Side-chain replacements in a minibinder against an MPN domain-containing protein

The target was an MPN domain-containing protein from a Candidatus Rokubacteria bacterium.

Target sequence: MKATDDDKEHFWAIFLNTQNYYLMHTLVSIGTQSSALVHAREVLGPAVREGAASIILVHNHPSGDPTPSREDIRLTRQLADGARLLDLEIHDHVIIGNGTERWVSLKERGLLS

Starting minibinder: MSYKKKLEEAKEELFEEVLEEKKESAGASREELLDQAIRKAIKWGNRFVKENPDEIDPDDVAEVYVDLIVSALKALNEQ

Modelled complex:
């Protein structure tokens, strides 16, 4: 019924420079609904410090269903708005469905903005 | 943690494959190369997880995909 505490979402950010070259990546959050635990400053602060111009977000759904939740969509738009103010871009948000070959690109779904 | 050595090998192979494909894709935009690299890395992640079903802790799955995505992106840095 309830997912186990061992099956958690891991939310990652990958930072790219102005030429879209990889700079670094970081684990932002771990939790049963990690997008609800992510504060924009935890992504955008490091992005600014590292000189990033664009960001790829990645997280998993332990259920195997990569369908974006309302919180996933809300966070993505919040980050896109904050990034825009900082002259940064969210390139994509990728959701992996654990144990399946299914995944979603929010860019392809038109959900980045 | 035996899969970590296999993961490093997969990352190296993916890096080389993306590098070779980049050389052959002279007309592609940088954004197209990023999207292609991400998709390829996810296919490699799917295969890796499928081939190592008893060795990968569910809590490590996202990191496997991220490591492979990062490897593909690093290949794009070479030019």
């Amino acid at each position: 019924m309830k997912a186990t505490d061992d099956d958690k979402e891991h939310f990652w950010a990958i930072f790219l420079n102005t030429q879209n070259y990889y700079l670094m990546h970081t684990l932002v959050s771990i939790g049963t609904q990690s997008s609800a635990l992510v504060h924009a400053r935890e992504v955008l602060g490091p992005a600014v410090r590292e000189g990033a111009a664009s960001i790829i977000l990645v997280h998993n759904h332990p259920s195997g269903d990569p369908t974006p939740s309302r919180e996933d969509i809300r966070l993505t738009r919040q980050l896109a708005d904050g990034a825009r103010l900082l002259d940064l871009e969210i390139h994509d948000h990728v959701i992996i469905g654990n144990g399946t070959e299914r995944w979603v690109s929010l860019k392809e779904r038109g959900l980045l903005s | 943690m035996s899969y970590k050595k296999k993961l490093e090998e997969a990352k190296e192979e993916l890096f080389e494959e993306v590098l070779e494909e980049k050389k052959e894709s002279a007309g592609a935009s940088r954004e197209e190369l990023l999207d292609q690299a991400i998709r390829k890395a996810i296919k490699w992640g799917n295969r890796f997880v499928k081939e190592n079903p008893d060795e990968i802790d569910p809590d490590d799955v996202a990191e496997v995909y991220v490591d492979l995505i990062v490897s593909a992106l690093k290949a794009l840095n070479e030019q």

All structures and effects described here were predicted by computation, and none was measured in an experiment.

The first mutant carried V66A, in the binder's third helix, where valine lay against W12, H25 and V58 of the target. The modelled interface deteriorated sharply. Alanine reached only W12, so losing the two methyl groups probably left this largely nonpolar patch underfilled.

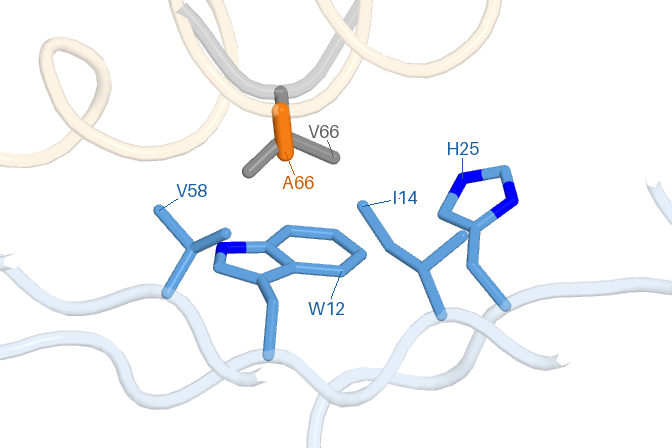
V66A beside target W12, I14, H25 and V58, with the old side chain gray, the new one orange and target residues blue. Each close-up shows one of several predicted models, with close polar atoms joined by dashes; the text follows the consensus of the predictions, so the two can differ.

K50H replaced a lysine in the second helix that only grazed target E101. It was computed to be strongly unfavorable. Histidine made no lasting contact, and binder V70 lost target I14. Removing a positive charge near a glutamate may have mattered, although so faint a contact hardly explained the size of the effect.

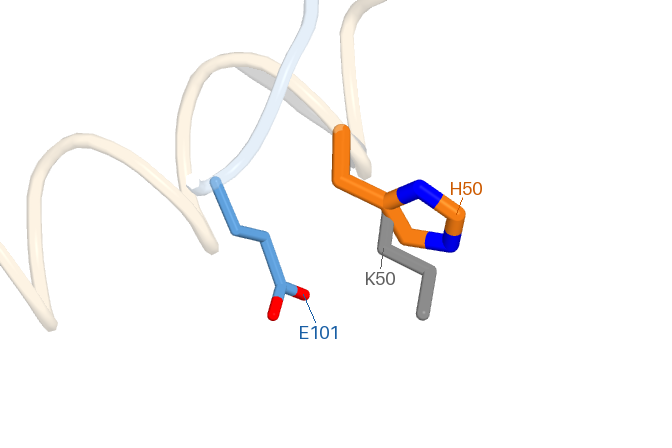
K50H near target E101.

A turn earlier in that helix, N46E changed an asparagine that rested on target E101. The modelled interface became much worse. Glutamate still lay against E101, which suggested repulsion between the acids, and binder E31 lost its packing on target H91.

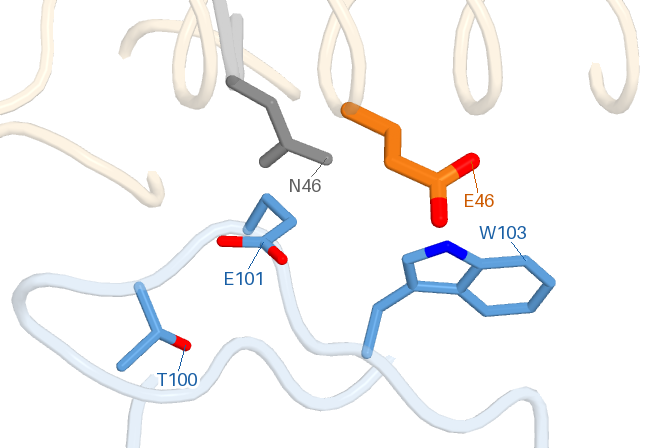
N46E with target T100, E101 and W103.

V66Y put an aromatic ring in place of the valine touching target W12, H25 and V58. The computed effect was highly unfavorable. Tyrosine hydrogen-bonded to H25 but gave up V58, while binder D59 lost its hydrogen bonds to target K8 and H10. The ring probably displaced the start of the third helix, at a cost the new bond could not repay.

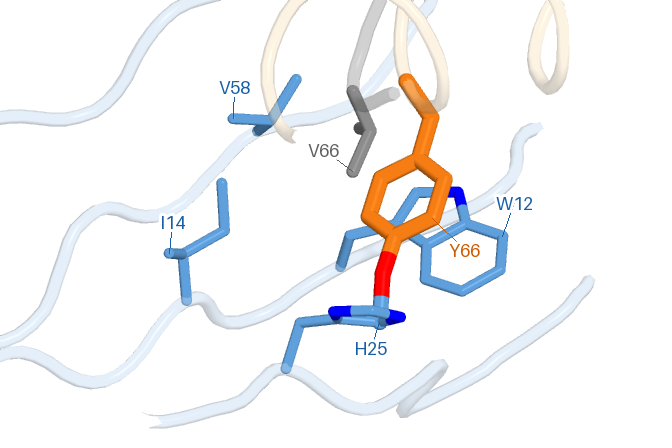
V66Y among target W12, I14, H25 and V58.

P53A removed a proline at the end of the second helix that had no stable contact with the target. The modelled interface improved, and this mutant replaced the starting design as the incumbent. A53 formed a backbone-to-backbone hydrogen bond with target M1, and binder V61 also settled against M1. Proline lacks an amide hydrogen and restricts the backbone, so its removal plausibly let this region accommodate the target's N-terminus.

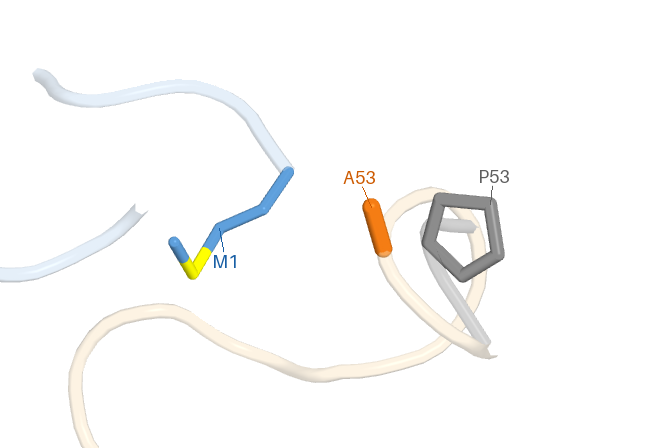
P53A beside target M1.

L34Y enlarged a second-helix leucine that sat against target L16, N20 and H91. A large deterioration of the modelled interface followed. The binder adopted a different pose, with the tyrosine on target H10 and W12, presumably because the original site could not house the ring.

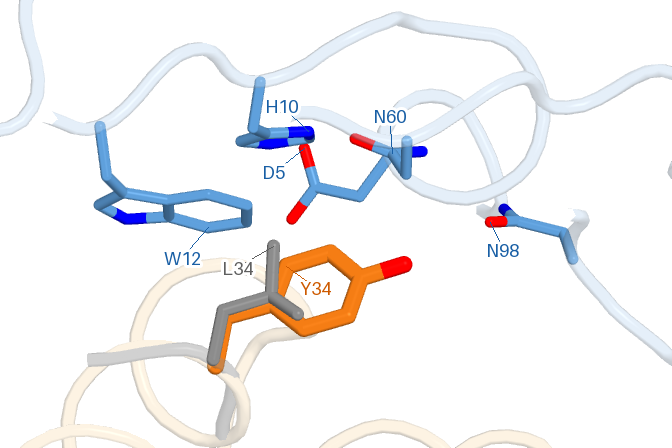
L34Y with target D5, H10, W12, N60 and N98, the old binder laid onto the mutant's pose.

D67K and V70F were made together in the third helix, where D67 brushed target H25 and V70 contacted target I14, Y22 and H25. The pair was computed to be very unfavorable. The mutant could not be placed on the target with confidence. Crowding by phenylalanine and the charge reversal were both possible causes, and they could not be separated.

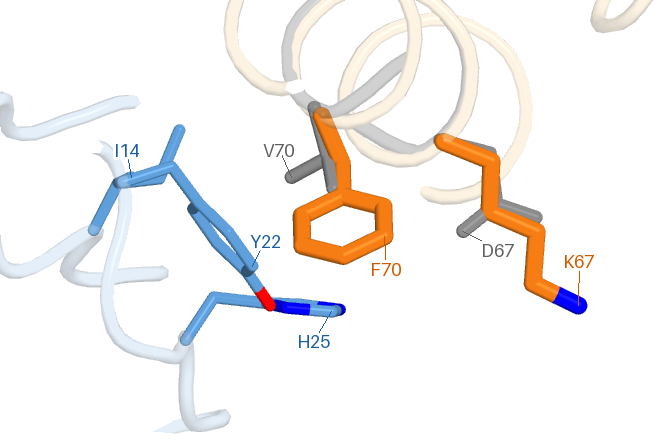
D67K and V70F near target I14, Y22 and H25, the mutant laid onto the earlier design's pose.

V49A and I56V shortened binder residues in the second helix and the following loop, each in light contact with target M1. The modelled interface deteriorated greatly. Neither smaller residue held a contact, and binder V61 also lost M1. These side chains may have jointly cradled the methionine or supported the binder's own turn, but their shares in the loss were unresolved.

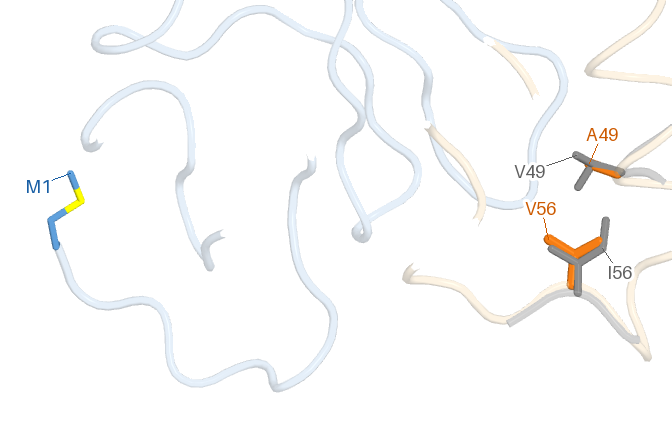
V49A and I56V around target M1.

The next mutant combined N46L with Y65V. In the incumbent, N46 touched target E101 and hydrogen-bonded to its backbone, while Y65, in the third helix, rested on target I96. The combination was computed to be favorable, and both replacements joined P53A in the incumbent. Leucine spanned target I96, E101 and W103, valine retained I96, and binder K50 gained a salt bridge to E101. Binder I42 shifted from target I96 to V94. Nonpolar packing at position 46 seemed to outweigh the lost hydrogen bond, though the smaller residue at 65 could also have been responsible.

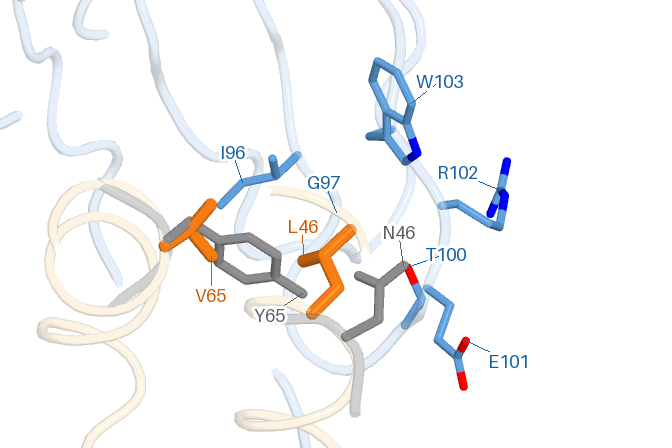
N46L and Y65V with target I96, E101, W103 and their neighbors.

R30K, in the second helix, and A62S, in the third, altered residues touching target Q19 and N60, respectively. The modelled interface was essentially unchanged, and the incumbent stayed. Lysine only skimmed target Q19 and N20, while serine kept N60 and added a hydrogen bond to target W12. The effects were either both small or offset each other.

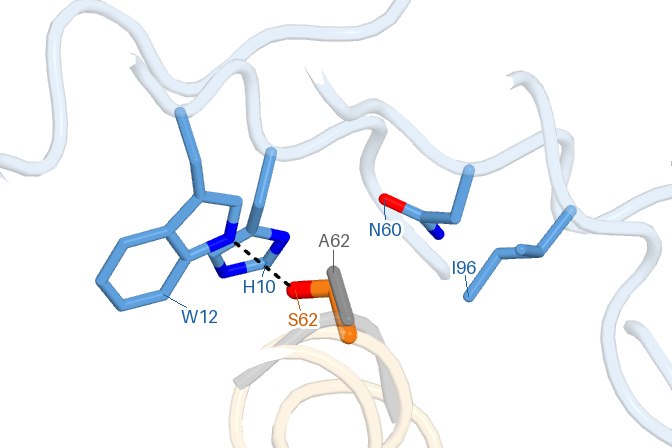
A62S beside target H10, W12, N60 and I96.

L34I exchanged the leucine on target L16, N20 and H91 for its isomer. It was computed to be neutral and was not kept. Isoleucine lost L16 but held N20 and H91, and binder R30 gained contacts with target N20 and Y21. Together with the tyrosine result, this suggested that side-chain size mattered more here than exact branching.

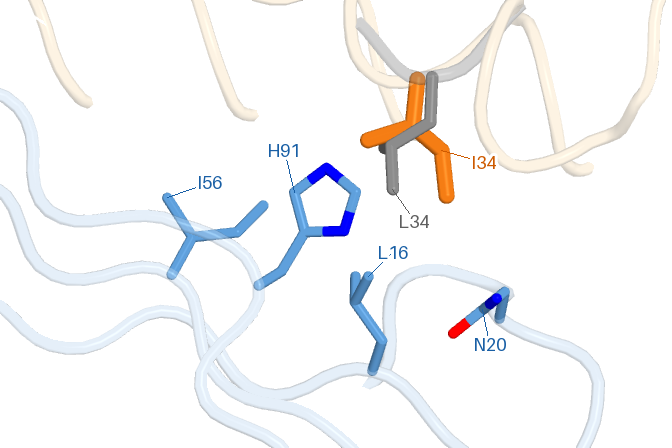
L34I among target L16, N20, I56 and H91.

V70A trimmed a valine that now touched target Y22 and H25. The modelled interface held steady, leaving the incumbent in place. Alanine kept only Y22, and elsewhere binder R47 formed a salt bridge with target E101. Unlike position 66, this site apparently depended little on the valine's bulk.

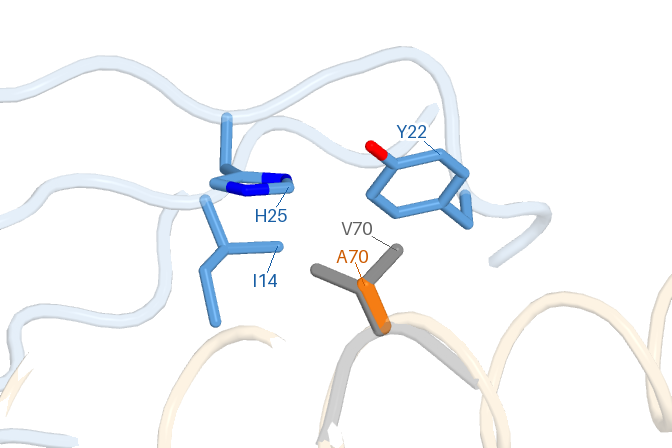
V70A near target I14, Y22 and H25.

R30N and A53E changed binder residues lying against target Q19 and M1, respectively. The computed result matched the incumbent closely, and neither was retained. Asparagine made only glancing contact with target N20, while glutamate packed on M1 and hydrogen-bonded to its backbone. Binder K50 lost its salt bridge to target E101. Neither the arginine nor that bridge appeared indispensable, and position 53 seemed to accept more than alanine.

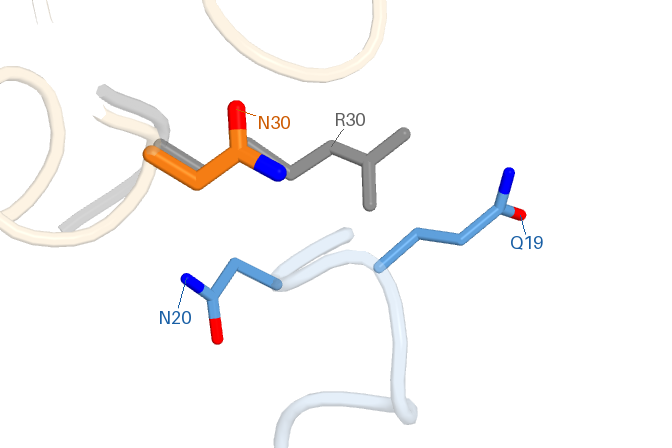
R30N beside target Q19 and N20.

E31S and I42V shortened second-helix residues. E31 had touched target H91 and formed a salt bridge with target K107, and I42 had covered target V94 and W103. No appreciable change was computed, so the incumbent stood. Serine hydrogen-bonded to K107 and valine kept W103. New packing of binder D35 on K107 and of binder L73 on target I56 may have made up for the lost contacts.

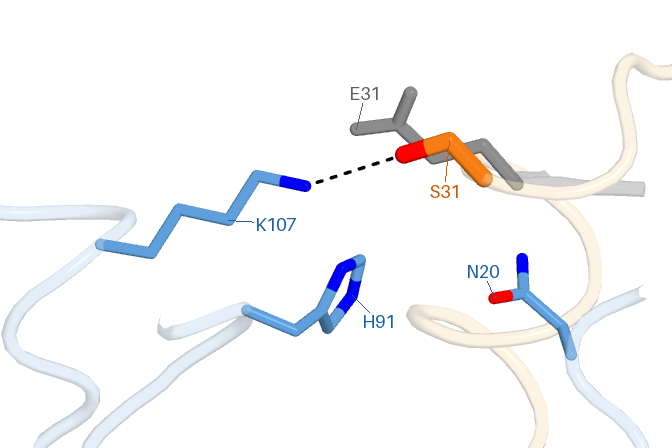
E31S with target N20, H91 and K107.

V70I lengthened the valine on target Y22 and H25. The modelled interface neither improved nor deteriorated, and valine was kept. Isoleucine also reached target I14, but binder V66 lost I14 and H25, so the extra carbon seemed merely to redistribute the packing.

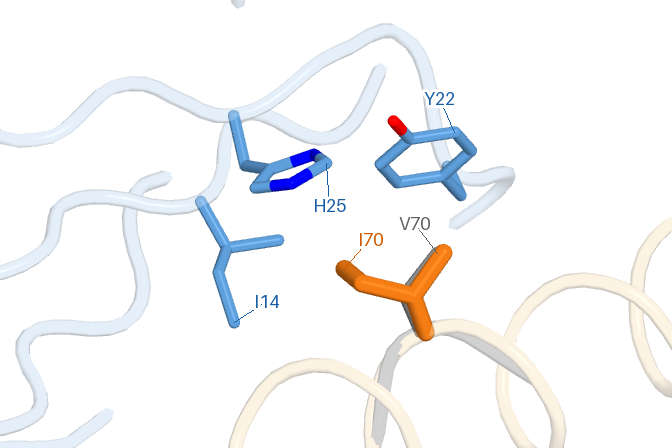
V70I against target I14, Y22 and H25.

I38L changed a second-helix isoleucine resting on target I56. Its computed effect was negligible, and it was not adopted. Leucine lay only loosely against target I56, D92 and V94, suggesting that a close fit here contributed little.

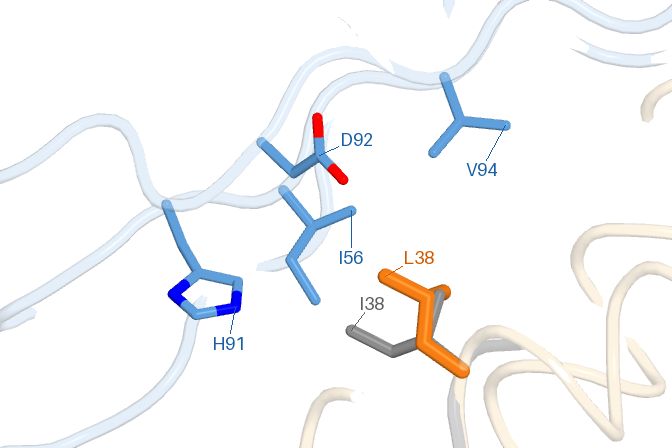
I38L near target I56, H91, D92 and V94.

L46Y and V49Y introduced rings where leucine had touched target I96, E101 and W103 and valine had touched target M1. The modelled interface deteriorated. Y46 hydrogen-bonded to the backbone of target G97 and R102 and kept E101, but left I96 and W103, while Y49 made no persistent contact. The polar bonds probably failed to compensate for lost nonpolar packing, although either tyrosine could have caused the decline.

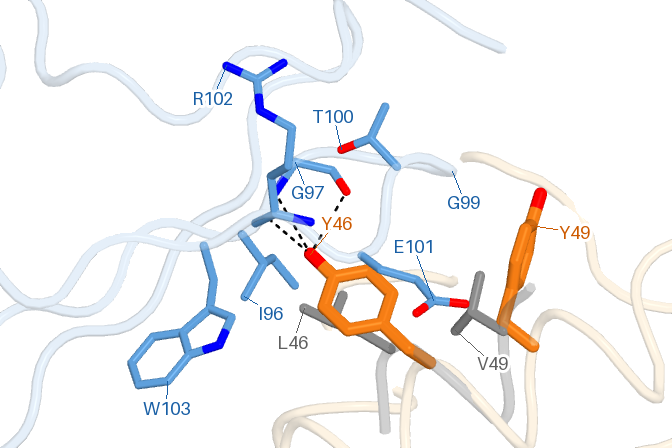
L46Y and V49Y with target I96, G97, E101, R102, W103 and their neighbors.

I38V shortened the binder isoleucine that lay on target I56. The modelled interface remained comparable, and the incumbent was retained. Valine made only faint contact with that residue, again pointing to a tolerant position.

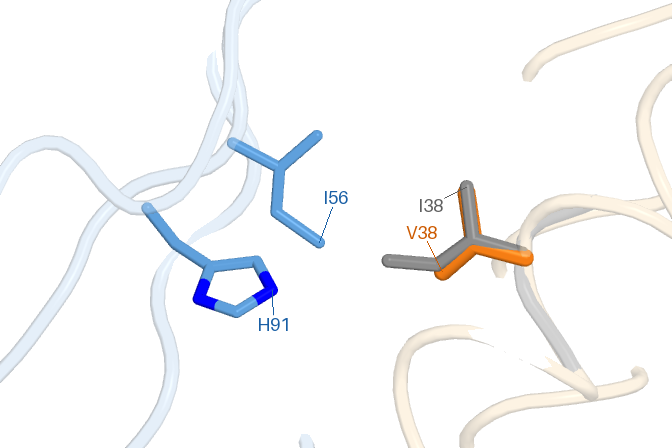
I38V near target I56 and H91.

V66W and K74V were paired in the third helix, where V66 contacted target W12, I14, H25 and V58, and K74 leaned on target Y22. They were computed to be strongly unfavorable. V74 kept Y22, whereas tryptophan lost I14. Binder P58 lost its hydrogen bond to target N98, and binder D59 lost its bond to target K8. This disturbance at the start of the helix resembled that of V66Y and suggested excess bulk at 66, though a contribution from K74V could not be excluded.

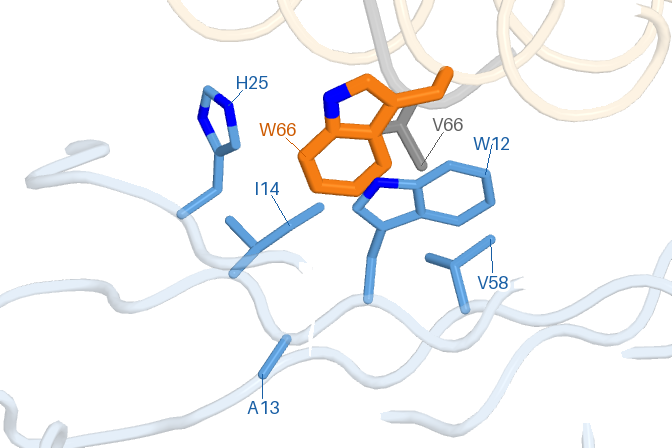
V66W among target W12, A13, I14, H25 and V58.

The best design overall carried N46L, P53A and Y65V. Its modelled interface was confidently predicted and much improved over the start.

Final minibinder: MSYKKKLEEAKEELFEEVLEEKKESAGASREELLDQAIRKAIKWGLRFVKENADEIDPDDVAEVVVDLIVSALKALNEQ

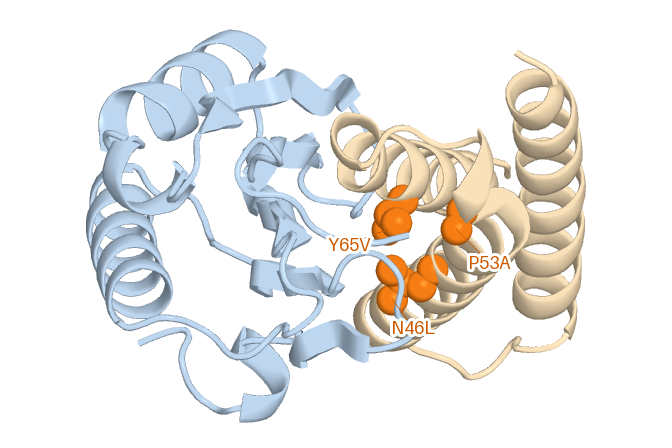
The final complex, with the target pale blue, the binder pale orange and side chains that differ from the start as orange spheres.

The predictions favored a binder that covered the target's nonpolar patches with moderately sized aliphatic side chains. Binder position 66 was best served by valine, against target W12, I14, H25 and V58. Position 34 suited leucine or isoleucine beside target N20 and H91. Leucine at 46 and valine at 65, favored as a pair, covered the region of target I96 and W103. Around target M1, the predictions preferred a residue other than proline at 53, with binder V49 and I56 left intact.

Polar contacts surrounded this packing: binder E31 and D35 paired with target K107, binder R39 with target E108, and binder D59 hydrogen-bonded to target K8 and H10. Of these positions only 31 was varied, and it accepted serine. Near target E101, lysine at 50 was preferred to histidine. Positions 30, 38, 42, 62 and 70 tolerated modest changes without predicted gain. The predictions argued against aromatic rings at 34 or 66, alanine at 66 and glutamate at 46, as well as the combinations D67K with V70F and L46Y with V49Y. Extra hydrogen bonds brought no computed benefit where they came at the expense of nonpolar fit.